# Ranking minibinder variants against a bacterial Mor domain protein

The target is a bacterial Mor transcription activator domain-containing protein.

Target sequence: MKYINAKDILPNALVKELQNYIQGGYIYVPTNQLHQKRWGEISGYRQELQQRNQQIIEEFQKGSSVEKLSEKYFLSVYAIRKIIYKK

Starting minibinder: SLSPDDLEFIFEVIELFFENENVSEEIRREFERGRRSGSEVFNQYALIIFLLYNRMRRQIARAGSRAEQRRINARLAPIILELILEAIRAAQ

This is the structural model for those sequences.
């Protein structure tokens, strides 16, 4: 099994995040399925986001305020306005 | 490989991060300059940023309290911003 120091191959930001889960240890990173998994994750997240955004729009049309939507979905007021008034 | 449509969606999601975190206009302009460069290295950073931000949003959606949501955001948003800054540097 090959050992690589994460600092030698990963951006510093990712090393800092890994340190929240493991400090001074070893982890296995699976090979070669990541490329196809990333494709599936993009498609899956696109559908999730479209459904969430559609629900935000519908709740606004039914009378929910931008402020309540911001709180409910944990998005800034600017992000909510962009979703509602996009295009 | 990433299609042009997937890249455009990736950047659209990253723009949501900019809006939600009120990222400075200077950083947004530098990021957009990197996007327009067509750099493959920049696009690889954009994919990593996208994947981490998706994970952050899913953690926030699963959180059992507003306090936990704020804690997740306070921890992960700075890391995503550091990756954005690294992407900008890599495109120069």
């Amino acid at each position: 099994m090959k050992y690589i120091n994460a600092k030698d191959i990963l951006p510093n930001a990712l090393v800092k995040e890994l340190q929240n889960y493991i400090q001074g240890g070893y982890i296995y990173v699976p090979t070669n399925q990541l490329h196809q998994k990333r494709w599936g994750e993009i498609s899956g997240y696109r559908q999730e986001l479209q459904q969430r955004n559609q629900q935000i729009i519908e709740e606004f049309q039914k009378g929910s305020s931008v402020e309540k939507l911001s709180e409910k979905y944990f998005l800034s007021v600017y992000a909510i306005r962009k979703i509602i008034y996009k295009k | 490989s990433l299609s042009p449509d997937d890249l455009e969606f990736i950047f659209e999601v990253i723009e949501l991060f900019f809006e939600n975190e009120n990222v400075s206009e200077e950083i947004r302009r530098e990021f957009e300059r990197g996007r327009r460069s067509g750099s493959e290295v920049f696009n690889q950073y954009a994919l990593i940023i996208f994947l981490l931000y998706n994970r952050m949003r899913r953690q926030i959606a699963r959180a059992g309290s507003r306090a936990e949501q704020r804690r997740i955001n306070a921890r992960l948003a700075p890391i995503i911003l550091e990756l954005i800054l690294e992407a900008i540097r890599a495109a120069q």

Every structure and every effect on binding here is computed, not measured, and reflects how a structure prediction model judges the interface.

## 1. R57K and Q69S

What happens when the binder takes R57K in helix 3 and Q69S in helix 4?

Prediction: The pair is predicted to be damaging. Neither this variant nor the starting design can be placed reliably on the target, so contacts offer no explanation. The start remains the incumbent, meaning the best design so far.

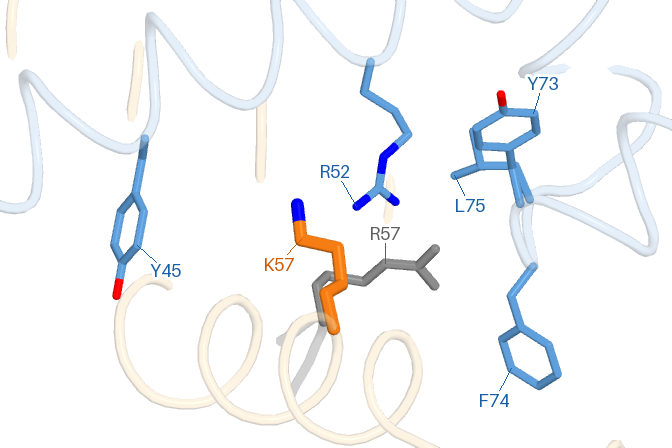
R57K, with the old side chain in gray, the new one in orange, and target Tyr45, Arg52, Tyr73, Phe74 and Leu75 in blue. These views use one predicted model apiece and draw its polar contacts as dashes; a bond that most other predictions lack is treated as absent in the text.

## 2. E19D and N54A

How does the binder fare with E19D in helix 1 and N54A in helix 3?

Prediction: The predicted effect is strongly positive, and this variant becomes the incumbent. A well-defined binding mode appears. Binder Asp19 forms a salt bridge with target Lys82, rests against Tyr78 and makes a backbone hydrogen bond to Ser76. Binder Ala54 lies against target Tyr45, whose ring may suit a small nonpolar neighbor. Either substitution could be responsible, and both carry forward.

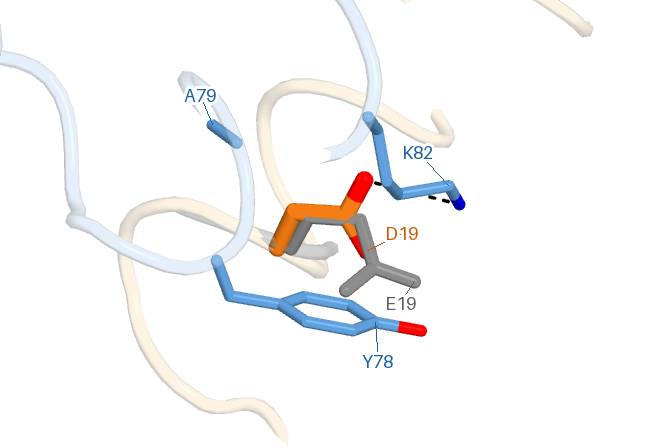
E19D beside target Tyr78, Ala79 and Lys82.

## 3. N73V and A77S

What follows from N73V and A77S, both in binder helix 4?

Prediction: The predicted effect is negative, so the incumbent stays. Binder position 73 touches target Phe74 before and after, while position 77 has no steady partner. New contacts even appear with target Pro11 and Ala13, leaving the decline unexplained.

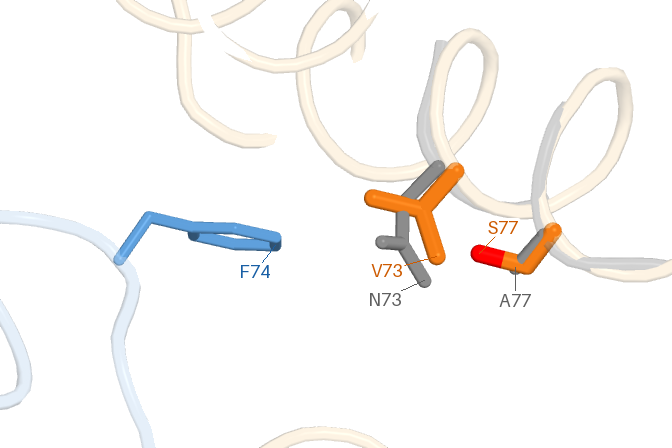
N73V and A77S with target Phe74.

## 4. S24P and L85E

Does it matter if the binder has S24P in a loop and L85E in helix 4?

Prediction: The pair is predicted to be tolerated, with no real change, and is not kept. Neither position steadily engages the target before or after, which may explain the indifference. Added packing elsewhere, on target Leu14 and Leu75, brings no evident benefit.

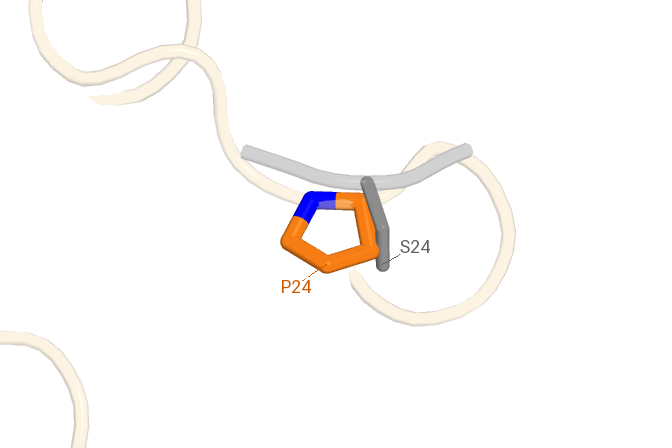
S24P, with no target residue close enough to be drawn.

## 5. L2R and F9Y

What do L2R in a binder loop and F9Y in helix 1 do together?

Prediction: They are predicted to be severely damaging and are dropped. Binder Arg2 loses the glancing contact of Leu2 with target Ile42. Binder Phe9 lies against target Tyr45, Arg46 and Leu49, but tyrosine keeps only the last two, suggesting that its hydroxyl fits poorly. Salt bridges to target Arg46 and Glu41 also disappear, although contacts with Trp39 and Lys82 are gained.

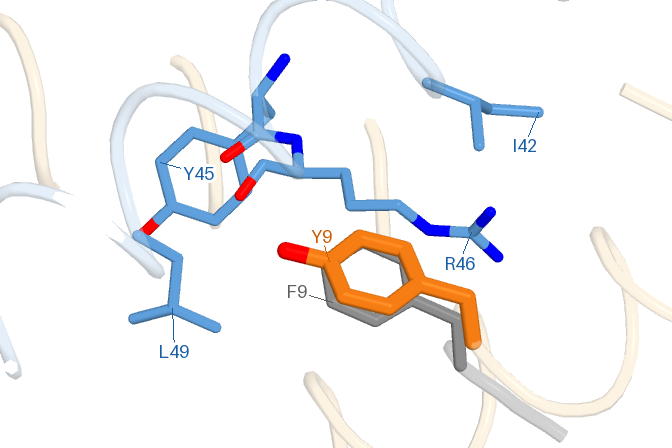
F9Y among target Ile42, Tyr45, Arg46 and Leu49.

## 6. R70I and E86I

What if R70I and E86I replace two charges in binder helix 4?

Prediction: The predicted effect is neutral, and the incumbent holds. Binder Ile70 leans on target Phe74 as the arginine does, so the charge seems dispensable. Binder Ile86 firms up a marginal contact with target Pro11, and binder Arg55 gains a hydrogen bond to target Tyr21, without net gain.

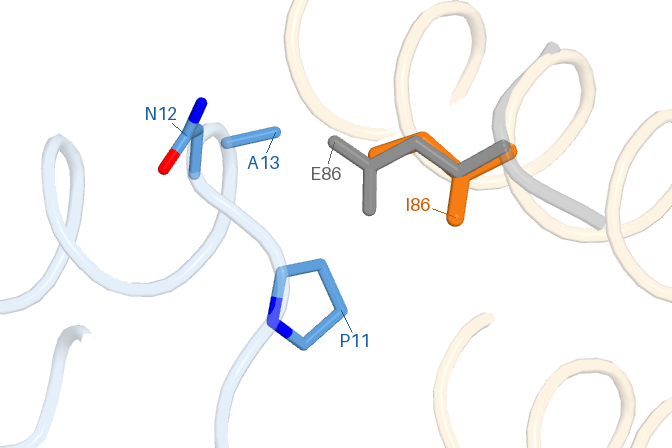
E86I near target Pro11, Asn12 and Ala13.

## 7. F9R and I10Y

How does binder helix 1 take the neighboring substitutions F9R and I10Y?

Prediction: The predicted effect is strongly negative, and neither is kept. The variant has no reliable placement. Arginine may be a poor replacement for binder Phe9 against target Tyr45 and Leu49, especially beside positively charged Arg46. A bulky tyrosine could also be at fault, though binder Ile10 only grazes target Ile42.

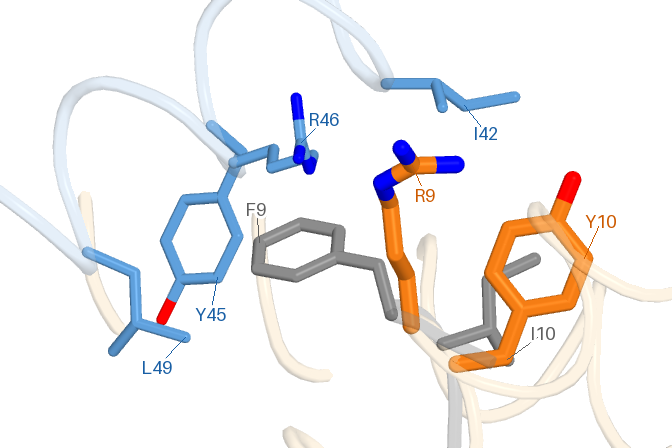
F9R and I10Y with target Ile42, Tyr45, Arg46 and Leu49.

## 8. L51N and R57F

What comes of L51N and R57F in binder helix 3?

Prediction: This variant is predicted to be damaging and is set aside. Binder Asn51 gives up the leucine's packing against target Arg38 and Glu41. Binder Phe57 touches target Tyr45, Arg52 and Leu75 and removes a positive charge near Arg52, but cannot reproduce the arginine's hydrogen bonds to the backbone of target Tyr73 and Phe74. The losses plausibly outweigh that relief.

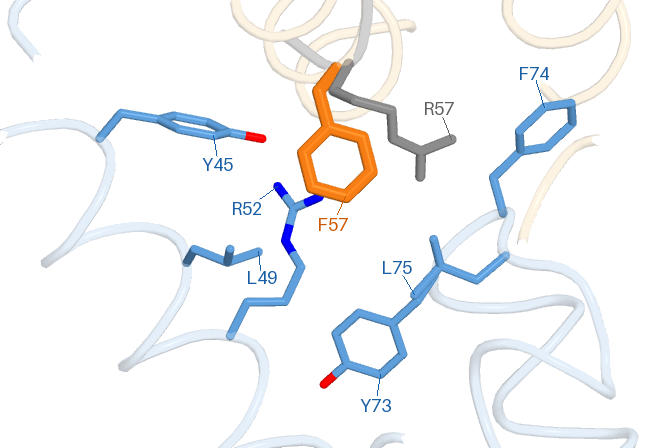
R57F with target Tyr45, Leu49, Arg52, Tyr73, Phe74 and Leu75.

## 9. F9D and E86L

Where does a binder with F9D in helix 1 and E86L in helix 4 rank?

Prediction: The predicted effect is negative, leaving the incumbent in place. Binder Asp9 pairs with target Arg46 and touches Ile42, but abandons Tyr45 and Leu49. Meanwhile binder Asp6 loses its own bridge to target Arg46, and binder Arg58 its bridge to target Glu41. The new ion pair thus seems merely to replace an old one. Binder Leu86 settles against target Pro11.

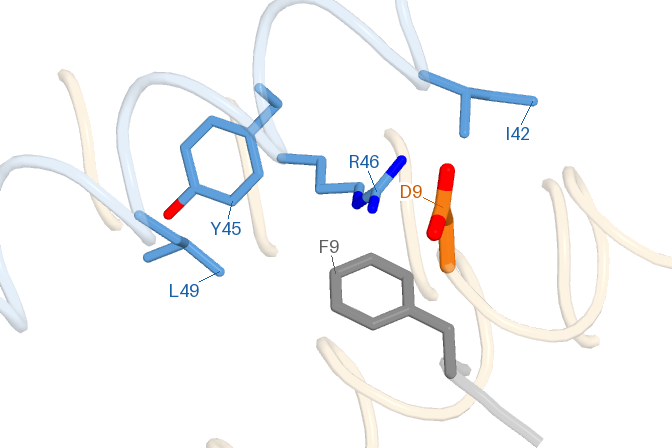
F9D among target Ile42, Tyr45, Arg46 and Leu49.

## 10. V13F and D19Y

What happens when V13F and D19Y add two aromatic rings to binder helix 1?

Prediction: Together they are predicted to be damaging, and both are dropped. Binder position 13 shifts from target Tyr45 to Leu49, and binder Phe9 also leaves Tyr45, perhaps through crowding. Binder Tyr19 keeps the backbone hydrogen bond to target Ser76 and spreads over Tyr78, Ala79 and Lys82, but forfeits the salt bridge.

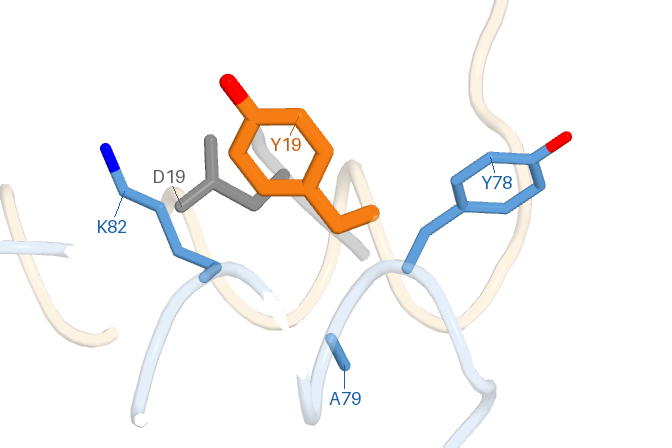
D19Y beside target Tyr78, Ala79 and Lys82.

## 11. F9Y and L51Y

How does the binder respond to F9Y in helix 1 with L51Y in helix 3?

Prediction: A strongly negative effect is predicted, so the incumbent stays. No dependable binding mode remains to inspect. The larger, more polar tyrosines may disturb the fit of binder position 9 against target Tyr45, that of position 51 against target Arg38 and Glu41, or both.

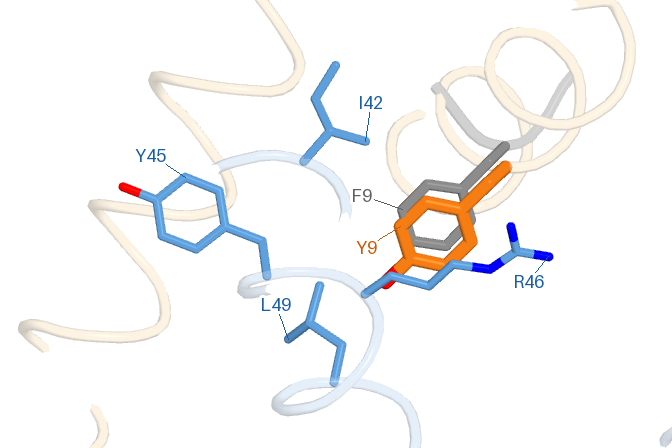
F9Y with target Ile42, Tyr45, Arg46 and Leu49.

## 12. R66M and I79V

What is the effect of R66M and I79V in binder helix 4?

Prediction: They are predicted to be tolerated, but bring no advantage and are not kept. Binder Met66 loses a hydrogen bond to the backbone of target Glu71, yet still touches that residue and reaches Phe74, possibly an even trade. Binder Val79 retains the isoleucine's contacts with target Ala13 and Glu17.

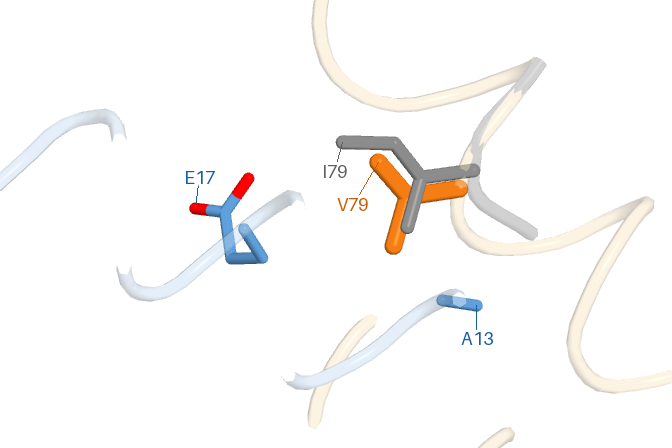
I79V next to target Ala13 and Glu17.

## 13. F50I and I79R

What if the binder carries F50I in helix 3 and I79R in helix 4?

Prediction: The combination is predicted to be highly damaging and is discarded. Its placement on the target becomes uncertain. In the incumbent, binder Phe50 covers target Ile42 and Tyr45, while binder Ile79 meets target Ala13 and Glu17. Losing the broad ring is a plausible cause, though the long, charged arginine may contribute.

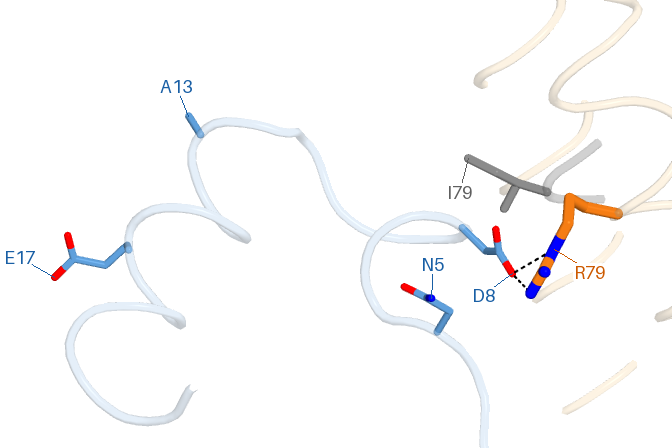
I79R with target Asn5, Asp8, Ala13 and Glu17.

## 14. L52I and I60S

How do L52I and I60S in binder helix 3 compare with the incumbent?

Prediction: Their predicted effect is negative, and neither carries forward. Binder position 52 goes from no steady contact to brushing target Leu14. Binder Ile60 sits against target Phe74, which serine hardly reaches, so reduced nonpolar packing may be the cost.

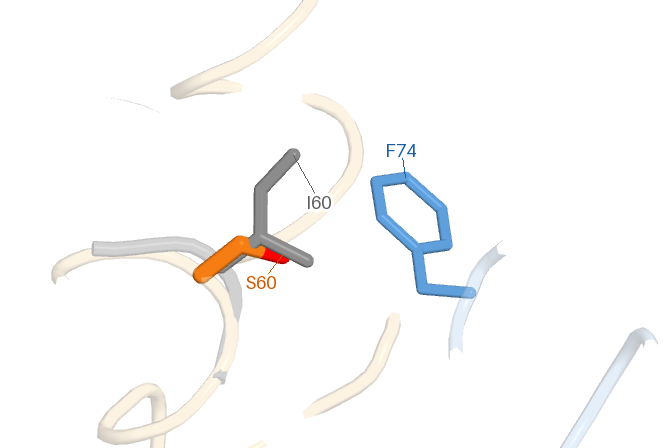
I60S beside target Phe74.

## 15. D6T and R57K

What results from D6T in binder helix 1 and R57K in helix 3?

Prediction: This pair is predicted to be severely damaging, and the incumbent stands. The variant has no trustworthy placement. Threonine lacks the charge that lets binder Asp6, resting on target Ile42, pair with Arg46. Lysine keeps the charge of binder Arg57 but may not match its hydrogen bonds to the target backbone at Tyr73 and Phe74. Either could matter.

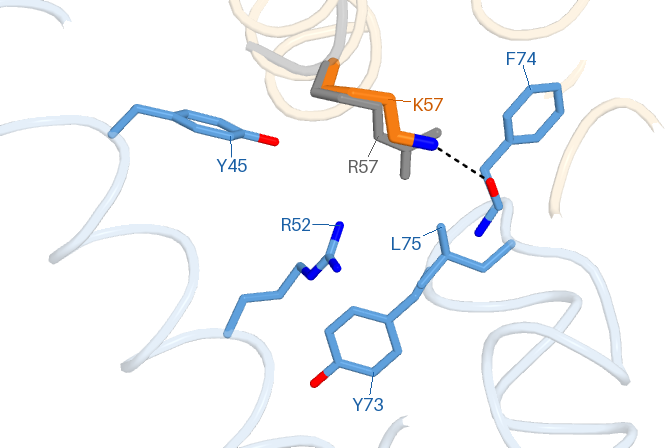
R57K with target Tyr45, Arg52, Tyr73, Phe74 and Leu75.

## 16. L16E and E82F

How does the binder fare with L16E in helix 1 and E82F in helix 4?

Prediction: The pair is predicted to be highly advantageous, and both substitutions enter the new incumbent. Binder Leu16 touches target Leu49, whereas Glu16 forms a salt bridge with target Arg52 and lies against Leu75. Its negative charge may also ease repulsion between target Arg52 and binder Arg57. Binder position 82 has no steady contact either way, so the contacts point toward Glu16, but no variant isolates it.

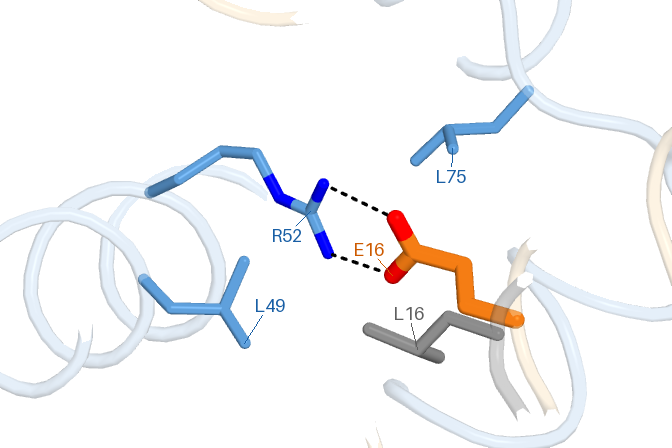
L16E among target Leu49, Arg52 and Leu75.

## 17. E16Y and R58Y

What do E16Y in binder helix 1 and R58Y in helix 3 do to this incumbent?

Prediction: The predicted effect is strongly negative, and both are dropped. Binder Tyr16 touches target Leu49 and Ile83 and hydrogen-bonds to Asn53, but loses the bridge to Arg52. Binder Tyr58 finds no steady partner, where arginine bridges target Glu41 and Glu48. The new contacts apparently cannot replace these charge pairs.

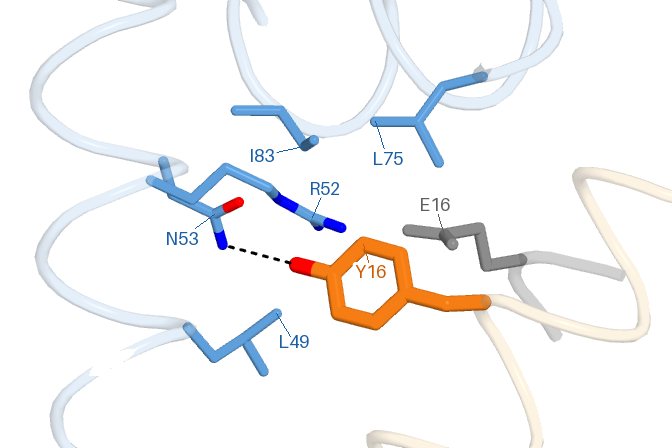
E16Y with target Leu49, Arg52, Asn53, Leu75 and Ile83.

## 18. F50W and F82L

What follows from F50W in binder helix 3 and F82L in helix 4?

Prediction: The variant is predicted to be damaging and is not kept. Binder Trp50 retains target Ile42 and Tyr45 and adds Glu41. However, binder Leu47 loses target Ile42 and binder Arg57 loses target Tyr45, hinting that the larger ring displaces its neighbors. Binder Leu82 now skims target Ala13, and its share is unknown.

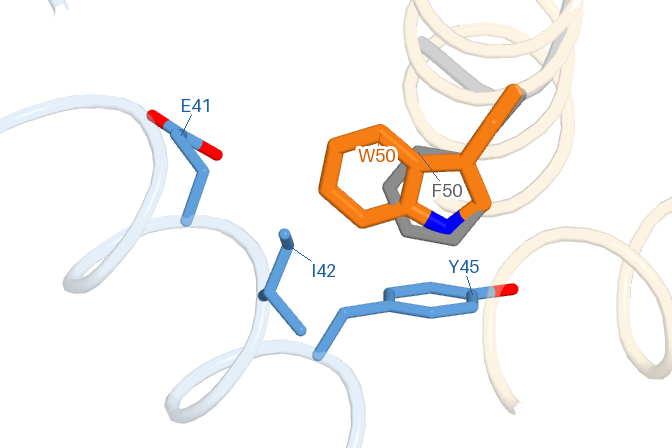
F50W against target Glu41, Ile42 and Tyr45.

## 19. R66I and R70L

What if R66I and R70L replace two arginines in binder helix 4?

Prediction: The predicted effect is neutral, so the incumbent remains. Binder Ile66 trades a salt bridge with target Glu71 for contact with Phe74, which binder position 70 continues to touch. Binder Asp19 loses its backbone hydrogen bond to target Ser76. Nonpolar packing seems to serve about as well as charge at these two positions.

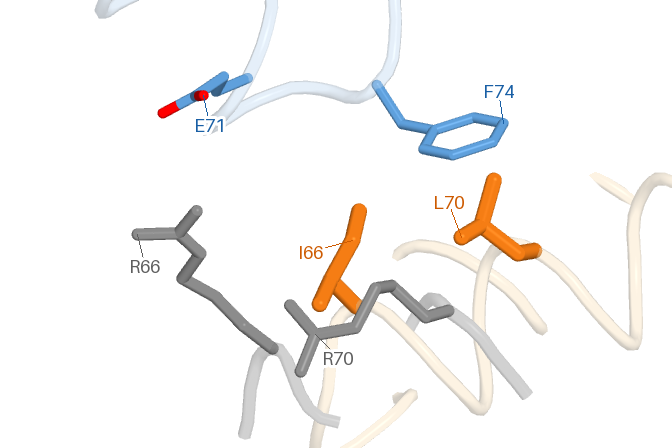
R66I and R70L with target Glu71 and Phe74.

## The overall best design

Variant 16 ranks best, carrying L16E, E19D, N54A and E82F. Its modelled interface is confident and ranks far above that of the start.

Final sequence: SLSPDDLEFIFEVIEEFFDNENVSEEIRREFERGRRSGSEVFNQYALIIFLLYARMRRQIARAGSRAEQRRINARLAPIILFLILEAIRAAQ

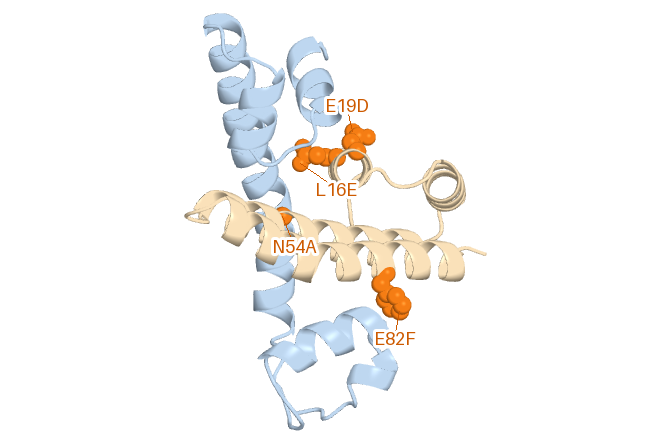
The whole final complex, with the target in pale blue, the binder in pale orange, and the side chains changed by L16E, E19D, N54A and E82F as orange spheres.

## What this target wants from a binder

Because substitutions come in pairs, preferences at single positions are inferences.

The predictions favor a closely fitted nonpolar core over target Ile42, Tyr45 and Leu49, built from binder Phe9 and Phe50, with small Val13 and Ala54 and flanking Leu47 and Leu51. Around it they favor complementary charges: binder Asp6, Glu16 and Asp19 face target Arg46, Arg52 and Lys82 respectively, and binder Arg58 faces target Glu41 and Glu48. Near target Phe74, they favor binder Arg57 for hydrogen bonds to the target backbone and binder Ile60 for packing. Binder positions 66 and 70 accept either arginine or the nonpolar residues tried.

The predictions disfavor polar or charged replacements for binder Phe9, resizing Phe50, enlarging Val13, shrinking Ile60, replacing Leu51 or Arg57, and trading the charge pairs around the core for aromatic rings. Extra peripheral contacts alone bring no predicted gain in binding.